# Mutating a minibinder against a HigA family antidote protein

The target is a HigA family addiction module antidote protein from Burkholderiales.

Target sequence: MFKNGMRPIHPGEILVEDYIKPMGVSVRAVSLALHVPYSRLSEITKGERGVSADTALRLERYFGSEAQGWLNLQSAYDLRIAEMSAGKAIAKAIKPLASTT

Starting binder sequence: GREERKEELKREMKEYLRENHPEFVEALKELKRRGGSESDYEAVFYAFFIYAYDGLKPFREALRELGITLLDFLKEVKEELKEEQ

Folding the sequences together gives this model.
């Protein structure tokens, strides 16, 4: 697995840089097209809210980007955040099953 | 044309990955050697995408001109690298 010294990259940044900006649409226009509150989409683009399965399905319909891909990006972000916050404590507290025998 | 430029970018991406991210290519080789599942390949792919995201900016910009997302493009390159193993 790749090193975890990299900055965590929220799916919202990918949404902005790879979809919203290149297509010249506003966050407000996207929220209207997805039929979600502006605050939901705005918070996602700011990295303040995760991409839920519901949002992922709406993004797939609108942009053509696979819903599973959005969930994979969210999982990678969540794992990176958890590693940064708790990774050492987990490794210290929990012995691998194979190493206990 | 557009298709020729896309294929040129794929060759450039593969060269870039071999030179700057041999760990990704080696991870794909290891998965093939041990018979990794598709979910193993996806885990490696998304971990790498996040890891390399900032460094892939020049490709992202070139792909915008072709109307192709970096994510979809890198998936295609990953599949070609798997076939070449």
């Amino acid at each position: 697995m790749f090193k975890n010294g990299m900055r965590p990259i929220h799916p919202g940044e990918i949404l902005v840089e790879d979809y919203i900006k290149p297509m010249g649409v506003s966050v407000r226009a996207v929220s209207l097209a997805l039929h979600v509150p502006y605050s939901r989409l705005s918070e996602i683009t700011k990295g303040e809210r995760g991409v839920s399965a519901d949002t992922a399905l709406r993004l797939e319909r609108y942009f053509g980007s696979e819903a599973q891909g959005w969930l994979n990006l969210q999982s990678a972000y969540d794992l990176r955040i958890a590693e940064m916050s708790a990774g050492k404590a987990i490794a210290k507290a929990i012995k691998p099953l194979a190493s206990t025998t | 044309g557009r298709e020729e430029r896309k294929e040129e970018l794929k060759r450039e991406m593969k060269e870039y990955l071999r030179e700057n991210h041999p760990e990704f290519v080696e991870a794909l080789k290891e998965l093939k050697r041990r018979g990794g599942s598709e979910s193993d390949y996806e885990a490696v792919f998304y971990a790498f995408f996040i890891y390399a995201y900032d460094g892939l900016k020049p490709f992202r910009e070139a792909l915008r001109e072709l109307g192709i997302t970096l994510l979809d493009f890198l998936k295609e390159v990953k599949e070609e690298l798997k076939e070449e193993q």

All structures and binding outcomes here are computed predictions, not measurements.

## 1. Tyr46Phe, Phe48Asp, Asp54Ser

In binder helix 3, Tyr46 rests on target Gly69, Asn72 and Leu73, Phe48 meets target Phe2, and Asp54 forms a salt bridge with target Arg7. Predicted affinity falls sharply, so the starting design remains the running best. The mutant cannot be placed reliably on the target. Losing an aromatic contact and a charge pair together may be responsible, but the three effects cannot be separated.

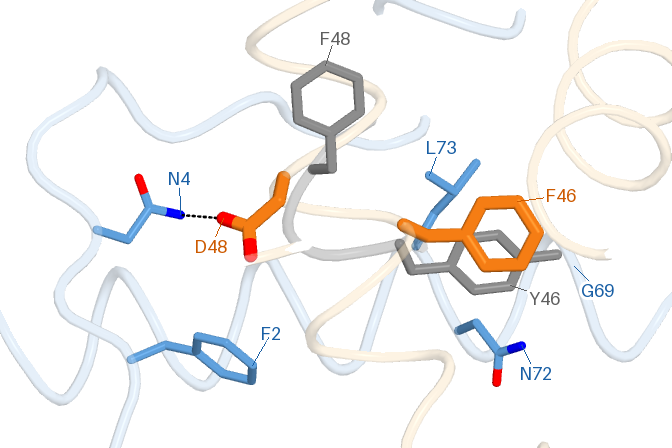
Tyr46Phe and Phe48Asp, with old side chains in gray, new ones in orange, and target Phe2, Gly69, Asn72 and Leu73 in blue. Only one of the repeated predictions is pictured each time, with dashes for its possible hydrogen bonds; the text goes by what most predictions agree on, which may be fewer bonds.

## 2. Glu42Asp

Binder Glu42, in helix 3, hydrogen bonds to target Asn72. Shortening it leaves predicted affinity about the same, and the mutation is not kept. Asp42 only grazes Asn72, which suggests that the hydrogen bond is dispensable.

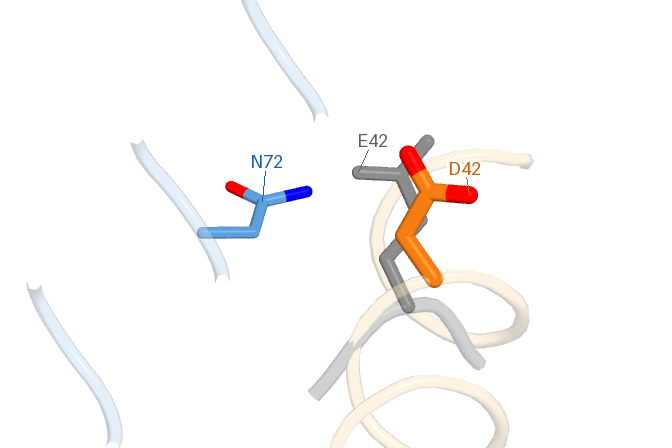
Glu42Asp beside target Asn72.

## 3. Tyr46Ser, Lys75Asn

Binder Tyr46 covers target Gly69, Asn72 and Leu73, while Lys75 in helix 4 pairs with target Glu66. This mutant is a poorer predicted binder than the running best and is dropped. Ser46 hardly reaches Asn72, Asn75 has no lasting partner, and binder Glu42 loses its hydrogen bond. The missing ring, the missing salt bridge or both could explain the decline.

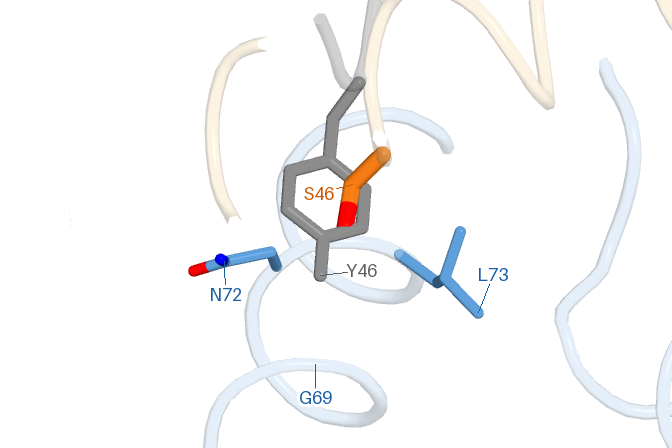
Tyr46Ser with target Gly69, Asn72 and Leu73.

## 4. Phe48Arg

Binder Phe48 lies against target Phe2. With arginine there, predicted affinity is essentially unchanged, and the running best stays. Arg48 makes no stable contact, and the binder shifts. Its Val44 leaves target Phe2 and its Phe49 leaves target Ile14 and Leu73, while its Tyr51 hydrogen bonds to the backbone of target Ala76 and its Thr69 reaches target Asp18. The gains may offset the losses.

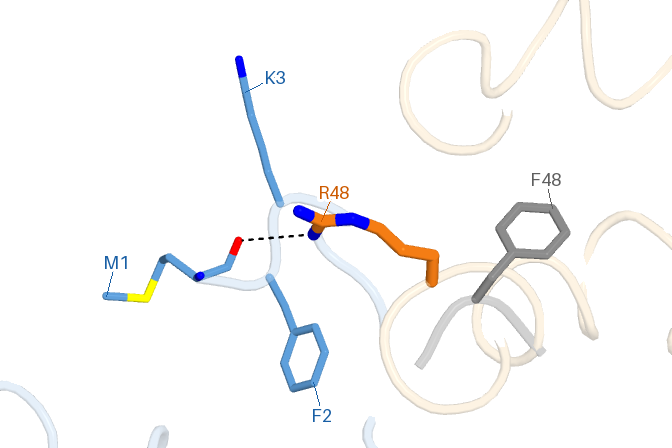
Phe48Arg near target Met1, Phe2 and Lys3.

## 5. Phe48Leu, Tyr53His, Lys75Asn

Binder Phe48 contacts target Phe2, Tyr53 in helix 3 lies across target Ile9, Glu13 and Ile14, and Lys75 pairs with target Glu66. The mutant is predicted to bind far more weakly and is discarded. No dependable binding geometry emerges. Histidine may cover the two isoleucines less well than tyrosine, though the other mutations could contribute.

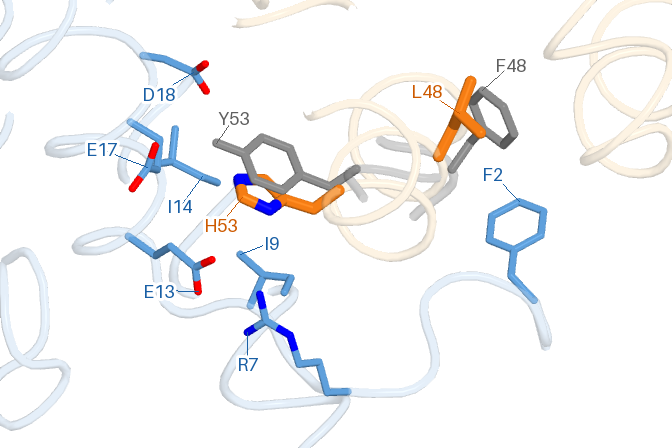
Tyr53His and Phe48Leu with target Phe2, Ile9, Glu13 and Ile14.

## 6. Glu23Phe, Tyr51Ile, Leu70Arg

Binder Glu23 in helix 2 touches target Phe2, Tyr51 in helix 3 touches target Phe2 and Met6, and Leu70 in helix 4 grazes target Asp18. Predicted affinity falls steeply, and none of the mutations is kept. The complex is too uncertain to read contacts from. Reshaping two neighbors of Phe2 at once is one possible cause.

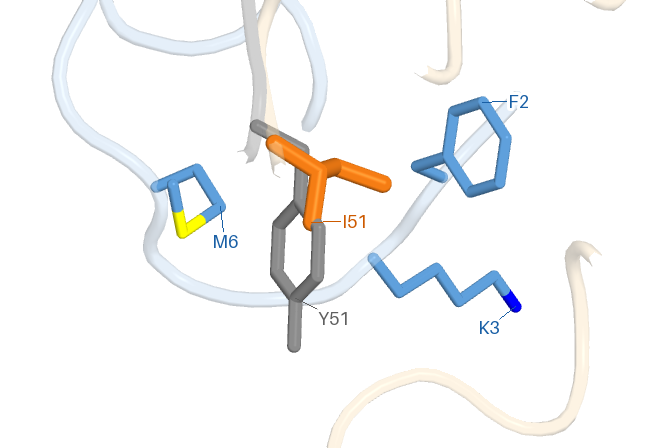
Tyr51Ile with target Phe2, Lys3 and Met6.

## 7. Glu42Ile

Isoleucine replaces binder Glu42, the hydrogen bond partner of target Asn72. The result is a much poorer predicted binder and is set aside. It has no reliable position on the target. Since aspartate gives up the same bond harmlessly, the likelier problem is a branched, nonpolar side chain at a site suited to an acidic one.

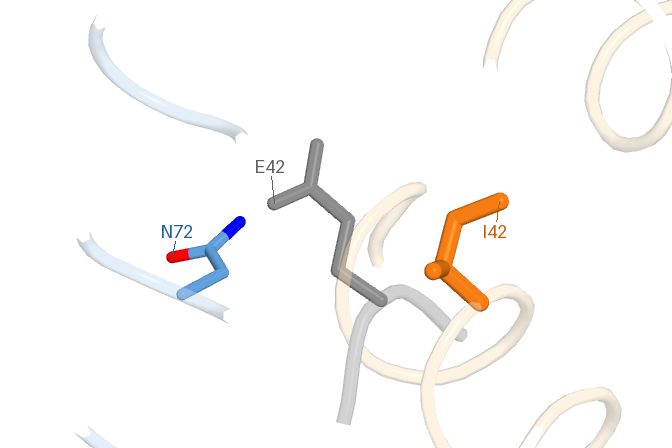
Glu42Ile laid onto the earlier design's pose, beside target Asn72.

## 8. Leu70Pro

Binder Leu70, at the start of helix 4, makes only glancing contact with target Asp18. Predicted affinity rises, and this mutant becomes the running best. Pro70 settles against Asp18, as does binder Tyr53, while binder Tyr51 loses target Met6. Proline is well tolerated in a helix's first turn, and its rigid ring may steady this edge of the interface.

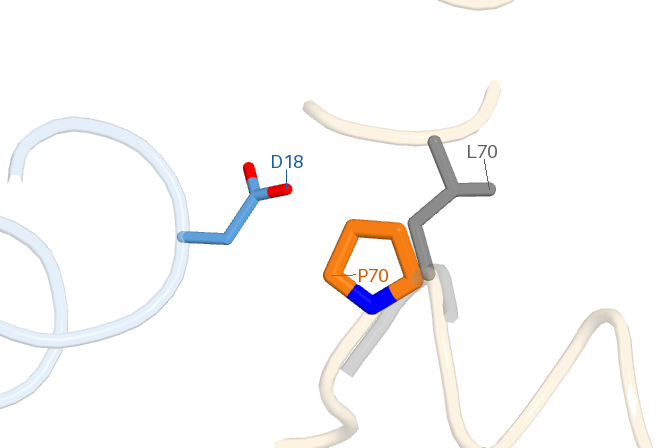
Leu70Pro beside target Asp18.

## 9. Phe49Tyr, Ile50Val

In binder helix 3, Phe49 contacts target Ile14 and Leu73, and Ile50 contacts target Ile9 and Leu73. The mutant is predicted to bind more tightly, so both mutations join Pro70 in the running best.

Tyr49 keeps Ile14 and adds a hydrogen bond to target Asp18, while Val50 sits against target Ile9 and Ala76. Asp18 loses its packing with binder Tyr53 and its salt bridge with binder Arg60, and binder Asp54 is no longer near the like charge of target Glu13. The new hydroxyl plausibly suits a spot where nonpolar surface borders a carboxylate, but neither mutation is tested alone.

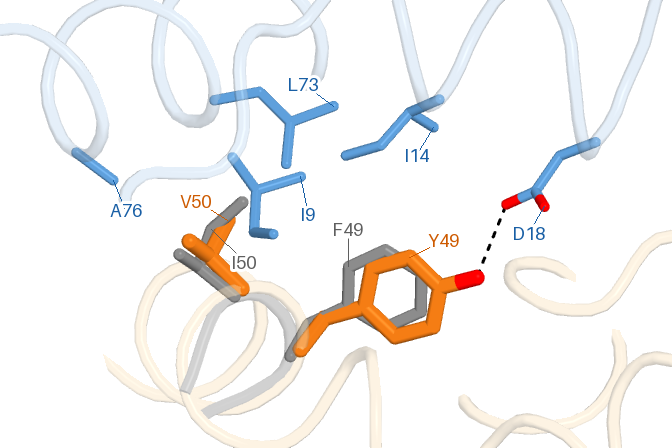
Ile50Val and Phe49Tyr with target Ile9, Ile14, Asp18, Leu73 and Ala76.

## 10. Tyr46Asp, Tyr51Thr, Leu71Phe

Binder Tyr46 covers target Gly69, Asn72 and Leu73, Tyr51 now meets target Lys3 and Met6, and Leu71 in helix 4 brushes target Tyr19. Predicted affinity falls, leaving the running best in place. Asp46 holds only Asn72, with a hydrogen bond, and Thr51 scarcely reaches the target. Phe71 gains target Tyr19, Gly64 and Ser65, but binder Tyr53 and Arg64 lose hydrogen bonds. Removing the two tyrosine rings may cost more than the new ring returns.

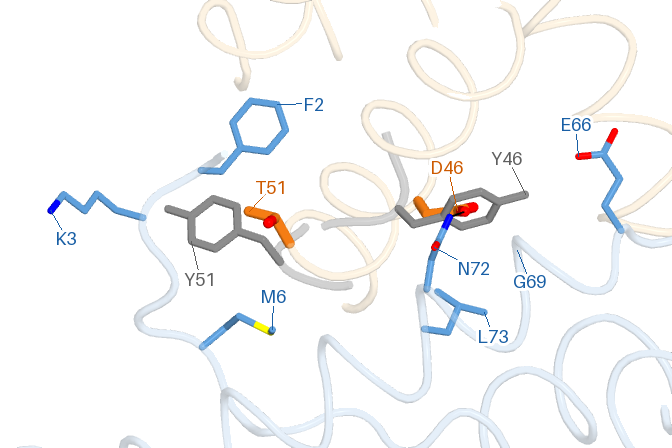
Tyr46Asp and Tyr51Thr with target Lys3, Met6, Gly69, Asn72 and Leu73.

## 11. Asp40Glu

Binder Asp40, in helix 3, has no persistent contact with the target. Predicted affinity holds level, and the mutation is not adopted. Glu40 also finds no partner, as fits a conservative change outside the interface, although binder Tyr51 loses touch with target Lys3.

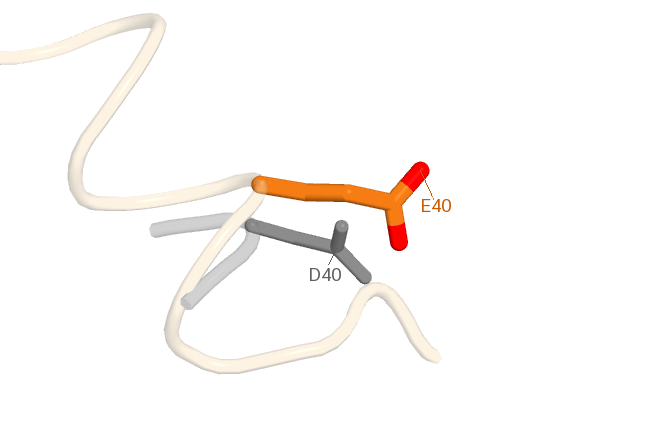
Asp40Glu, with no target residue close enough to be drawn.

## 12. Ala52Ile, Tyr53Trp, Asp54Glu

In binder helix 3, Ala52 has no regular target partner, Tyr53 lies on target Ile9 and Ile14 and hydrogen bonds to target Asp18, and Asp54 pairs with target Arg7. The mutant is a far poorer predicted binder and is rejected.

Ile52 stays out of contact. Trp53 spreads onto target Glu13 and Glu17, bonding to Glu13 instead of Asp18, while Glu54 keeps the salt bridge but approaches the negative charge of Glu13. Repulsion or crowding may contribute, but the contacts do not explain so large a loss.

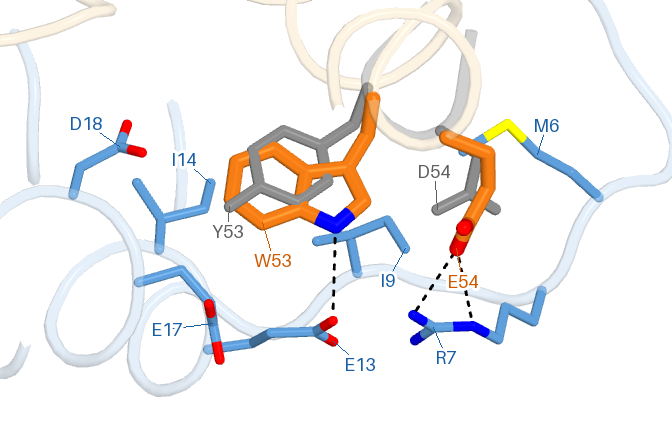
Tyr53Trp and Asp54Glu with target Arg7, Ile9, Glu13, Ile14, Glu17 and Asp18.

## 13. Glu42Asn, Tyr46Phe, Tyr53Met

Binder Glu42 now sits near the like charge of target Glu66. Binder Tyr46 covers target Gly69, Asn72 and Leu73, and Tyr53 engages target Ile9, Ile14 and Asp18. Predicted affinity falls a long way, and the running best is unchanged. No trustworthy complex forms in the model. Methionine cannot reproduce tyrosine's hydrogen bond to Asp18, which is one candidate cause among several.

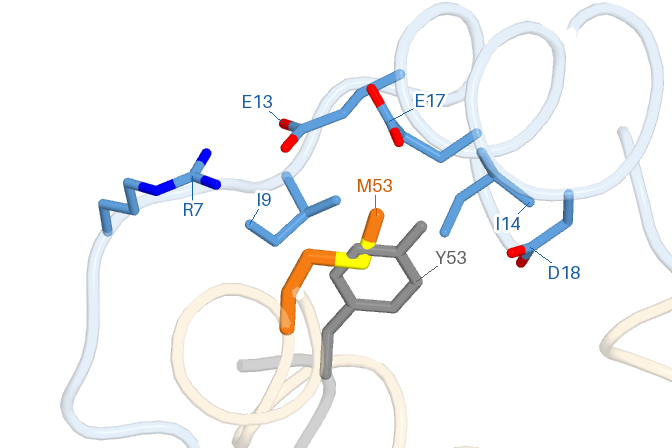
Tyr53Met with target Ile9, Glu13, Ile14 and Asp18.

## 14. Ala43Met, Val50Ala, Arg64Val

Along binder helix 3, Ala43 grazes target Asn72, Val50 contacts target Ile9 and Ala76, and Arg64 lies on target Lys21 and Pro22, bonding to the Lys21 backbone. The mutant is predicted to bind about as tightly as the running best and is not carried forward. Met43 and Ala50 make only faint contacts, and Val64 keeps Pro22. New contacts, including a hydrogen bond from binder Tyr46 to target Glu66, may compensate.

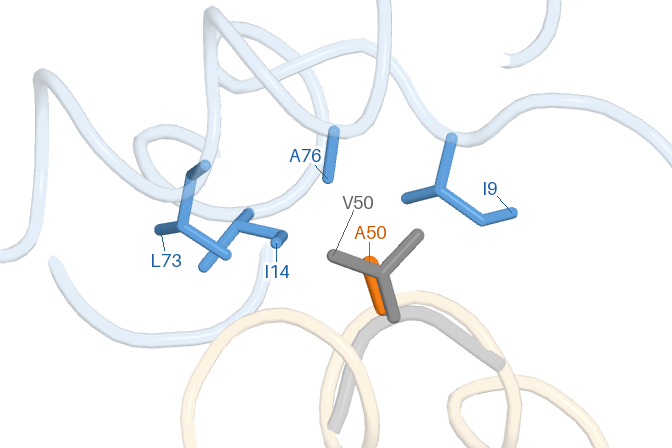
Val50Ala with target Ile9, Ile14, Leu73 and Ala76.

## 15. Val50Tyr, Tyr51Trp, Arg60Gln

Binder Val50 meets target Ile9 and Ala76, Tyr51 meets target Lys3 and Met6, and Arg60 in helix 3 skims target Glu17 and Asp18. This combination is predicted to bind much more weakly and is dropped. Its placement on the target is unresolved. Two enlarged neighboring side chains may keep helix 3 from seating.

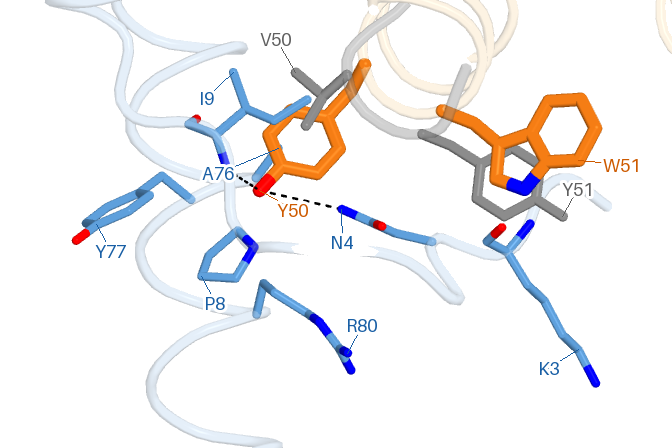
Val50Tyr and Tyr51Trp with target Lys3, Pro8, Ile9, Ala76 and Arg80.

## 16. Phe24Tyr, Glu42Asp, Ala47Asp

In the running best, Phe24 in helix 2 and Ala47 in helix 3 lack stable target contacts, and Glu42 lies near target Glu66. The mutant is a better predicted binder and becomes the running best, with all three mutations kept.

Tyr24 and Asp47 both rest against target Phe2. Asp42 lightly touches target Asn72 and is no longer close to Glu66. Fuller enclosure of Phe2 and less repulsion are both plausible reasons, although Glu42Asp alone makes little difference in the starting design.

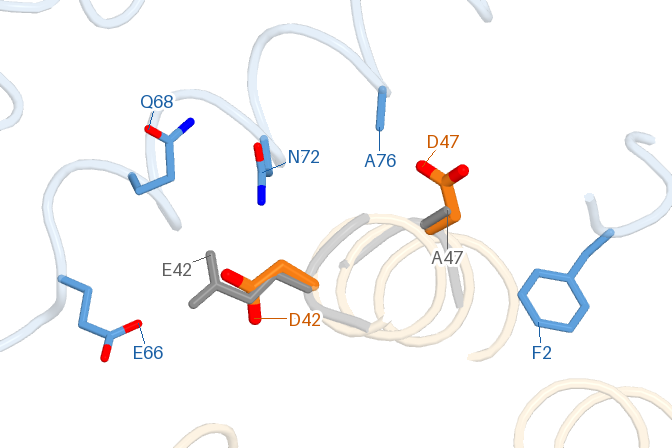
Glu42Asp and Ala47Asp with target Phe2, Glu66 and Asn72.

## 17. Tyr53Trp, Thr69Phe, Pro70Ile

Binder Tyr53 covers target Ile9, Glu13 and Ile14 and bonds to target Asp18. Thr69, in a binder loop, touches target Tyr19, and Pro70 rests on Asp18. Predicted affinity falls heavily, and the mutant is discarded. The model finds no convincing arrangement. Added bulk around Asp18 and Tyr19, or the loss of proline's rigidity, may be the cause.

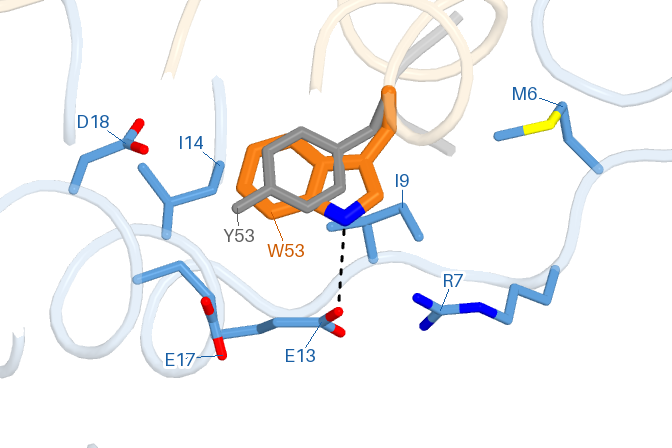
Tyr53Trp with target Ile9, Glu13, Ile14 and Asp18.

## 18. Val50Ile, Pro70Leu

Both mutations restore starting residues, replacing binder Val50, now against target Met6 and Ile9, and Pro70, against target Asp18. The mutant is a much poorer predicted binder and is not kept.

The binder shifts, and Leu70 has no lasting contact. Ile50 meets target Pro8, Ala76 and Arg80 and forms a backbone hydrogen bond with Ile9. Binder Asp47 gains a salt bridge to Arg80, but binder Glu23 and Val44 leave target Phe2, and binder Tyr46 leaves target Gly69. Valine, proline or both probably help maintain the favored alignment.

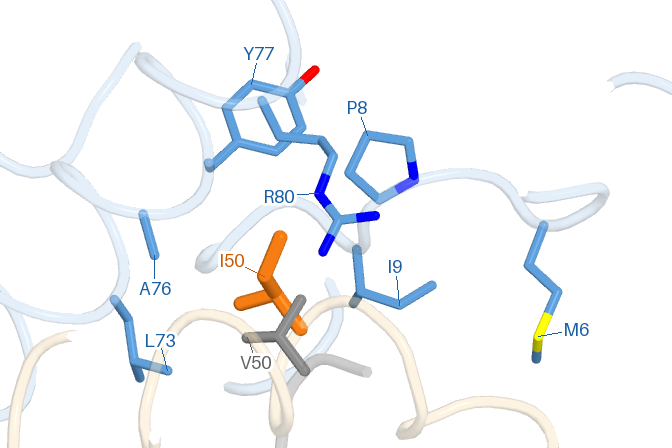
Val50Ile with target Met6, Pro8, Ile9, Ala76 and Arg80.

## The resulting design and what the target wants

Mutant 16 is the overall best and is predicted to bind far more tightly than the starting design, with a confidently modelled interface. It carries Phe24Tyr, Glu42Asp, Ala47Asp, Phe49Tyr, Ile50Val and Leu70Pro.

Final binder sequence: GREERKEELKREMKEYLRENHPEYVEALKELKRRGGSESDYDAVFYDFYVYAYDGLKPFREALRELGITPLDFLKEVKEELKEEQ

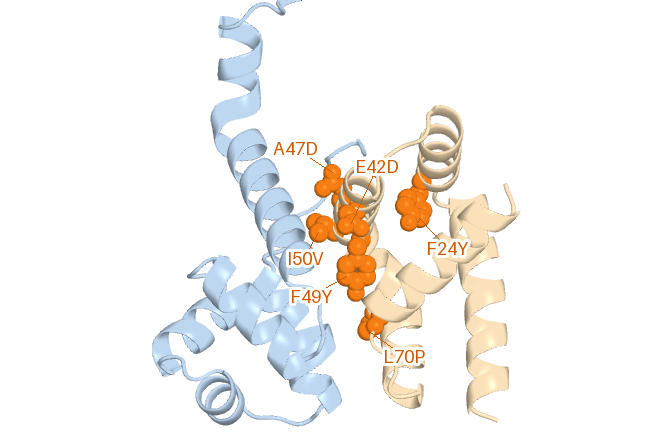
The whole final complex, with the target in pale blue, the binder in pale orange and side chains that differ from the start as orange spheres.

The predictions favor an interface carried by tyrosines on binder helix 3. Tyr49 and Tyr53 combine packing on target Ile14 with hydrogen bonds to target Asp18, Tyr46 covers target Gly69, Asn72 and Leu73, and Tyr51 meets target Phe2, Lys3 and Met6. Binder Glu23, Tyr24, Val44, Asp47 and Phe48 also surround Phe2, though position 48 tolerates arginine.

Elsewhere on the binder, they favor a small side chain at 50 against target Ile9, an acidic one at 42, and proline at 70, the only gain traced to a single mutation. Binder Asp54 and Lys75 retain salt bridges to target Arg7 and Glu66, though neither is tested alone.

The clearest thing to avoid is isoleucine at binder position 42. On the less direct evidence of combined mutations, the predictions also disfavor replacing the binder's Tyr46, Tyr51, Tyr53 or Pro70, or enlarging its Val50, even when the change brings new contacts.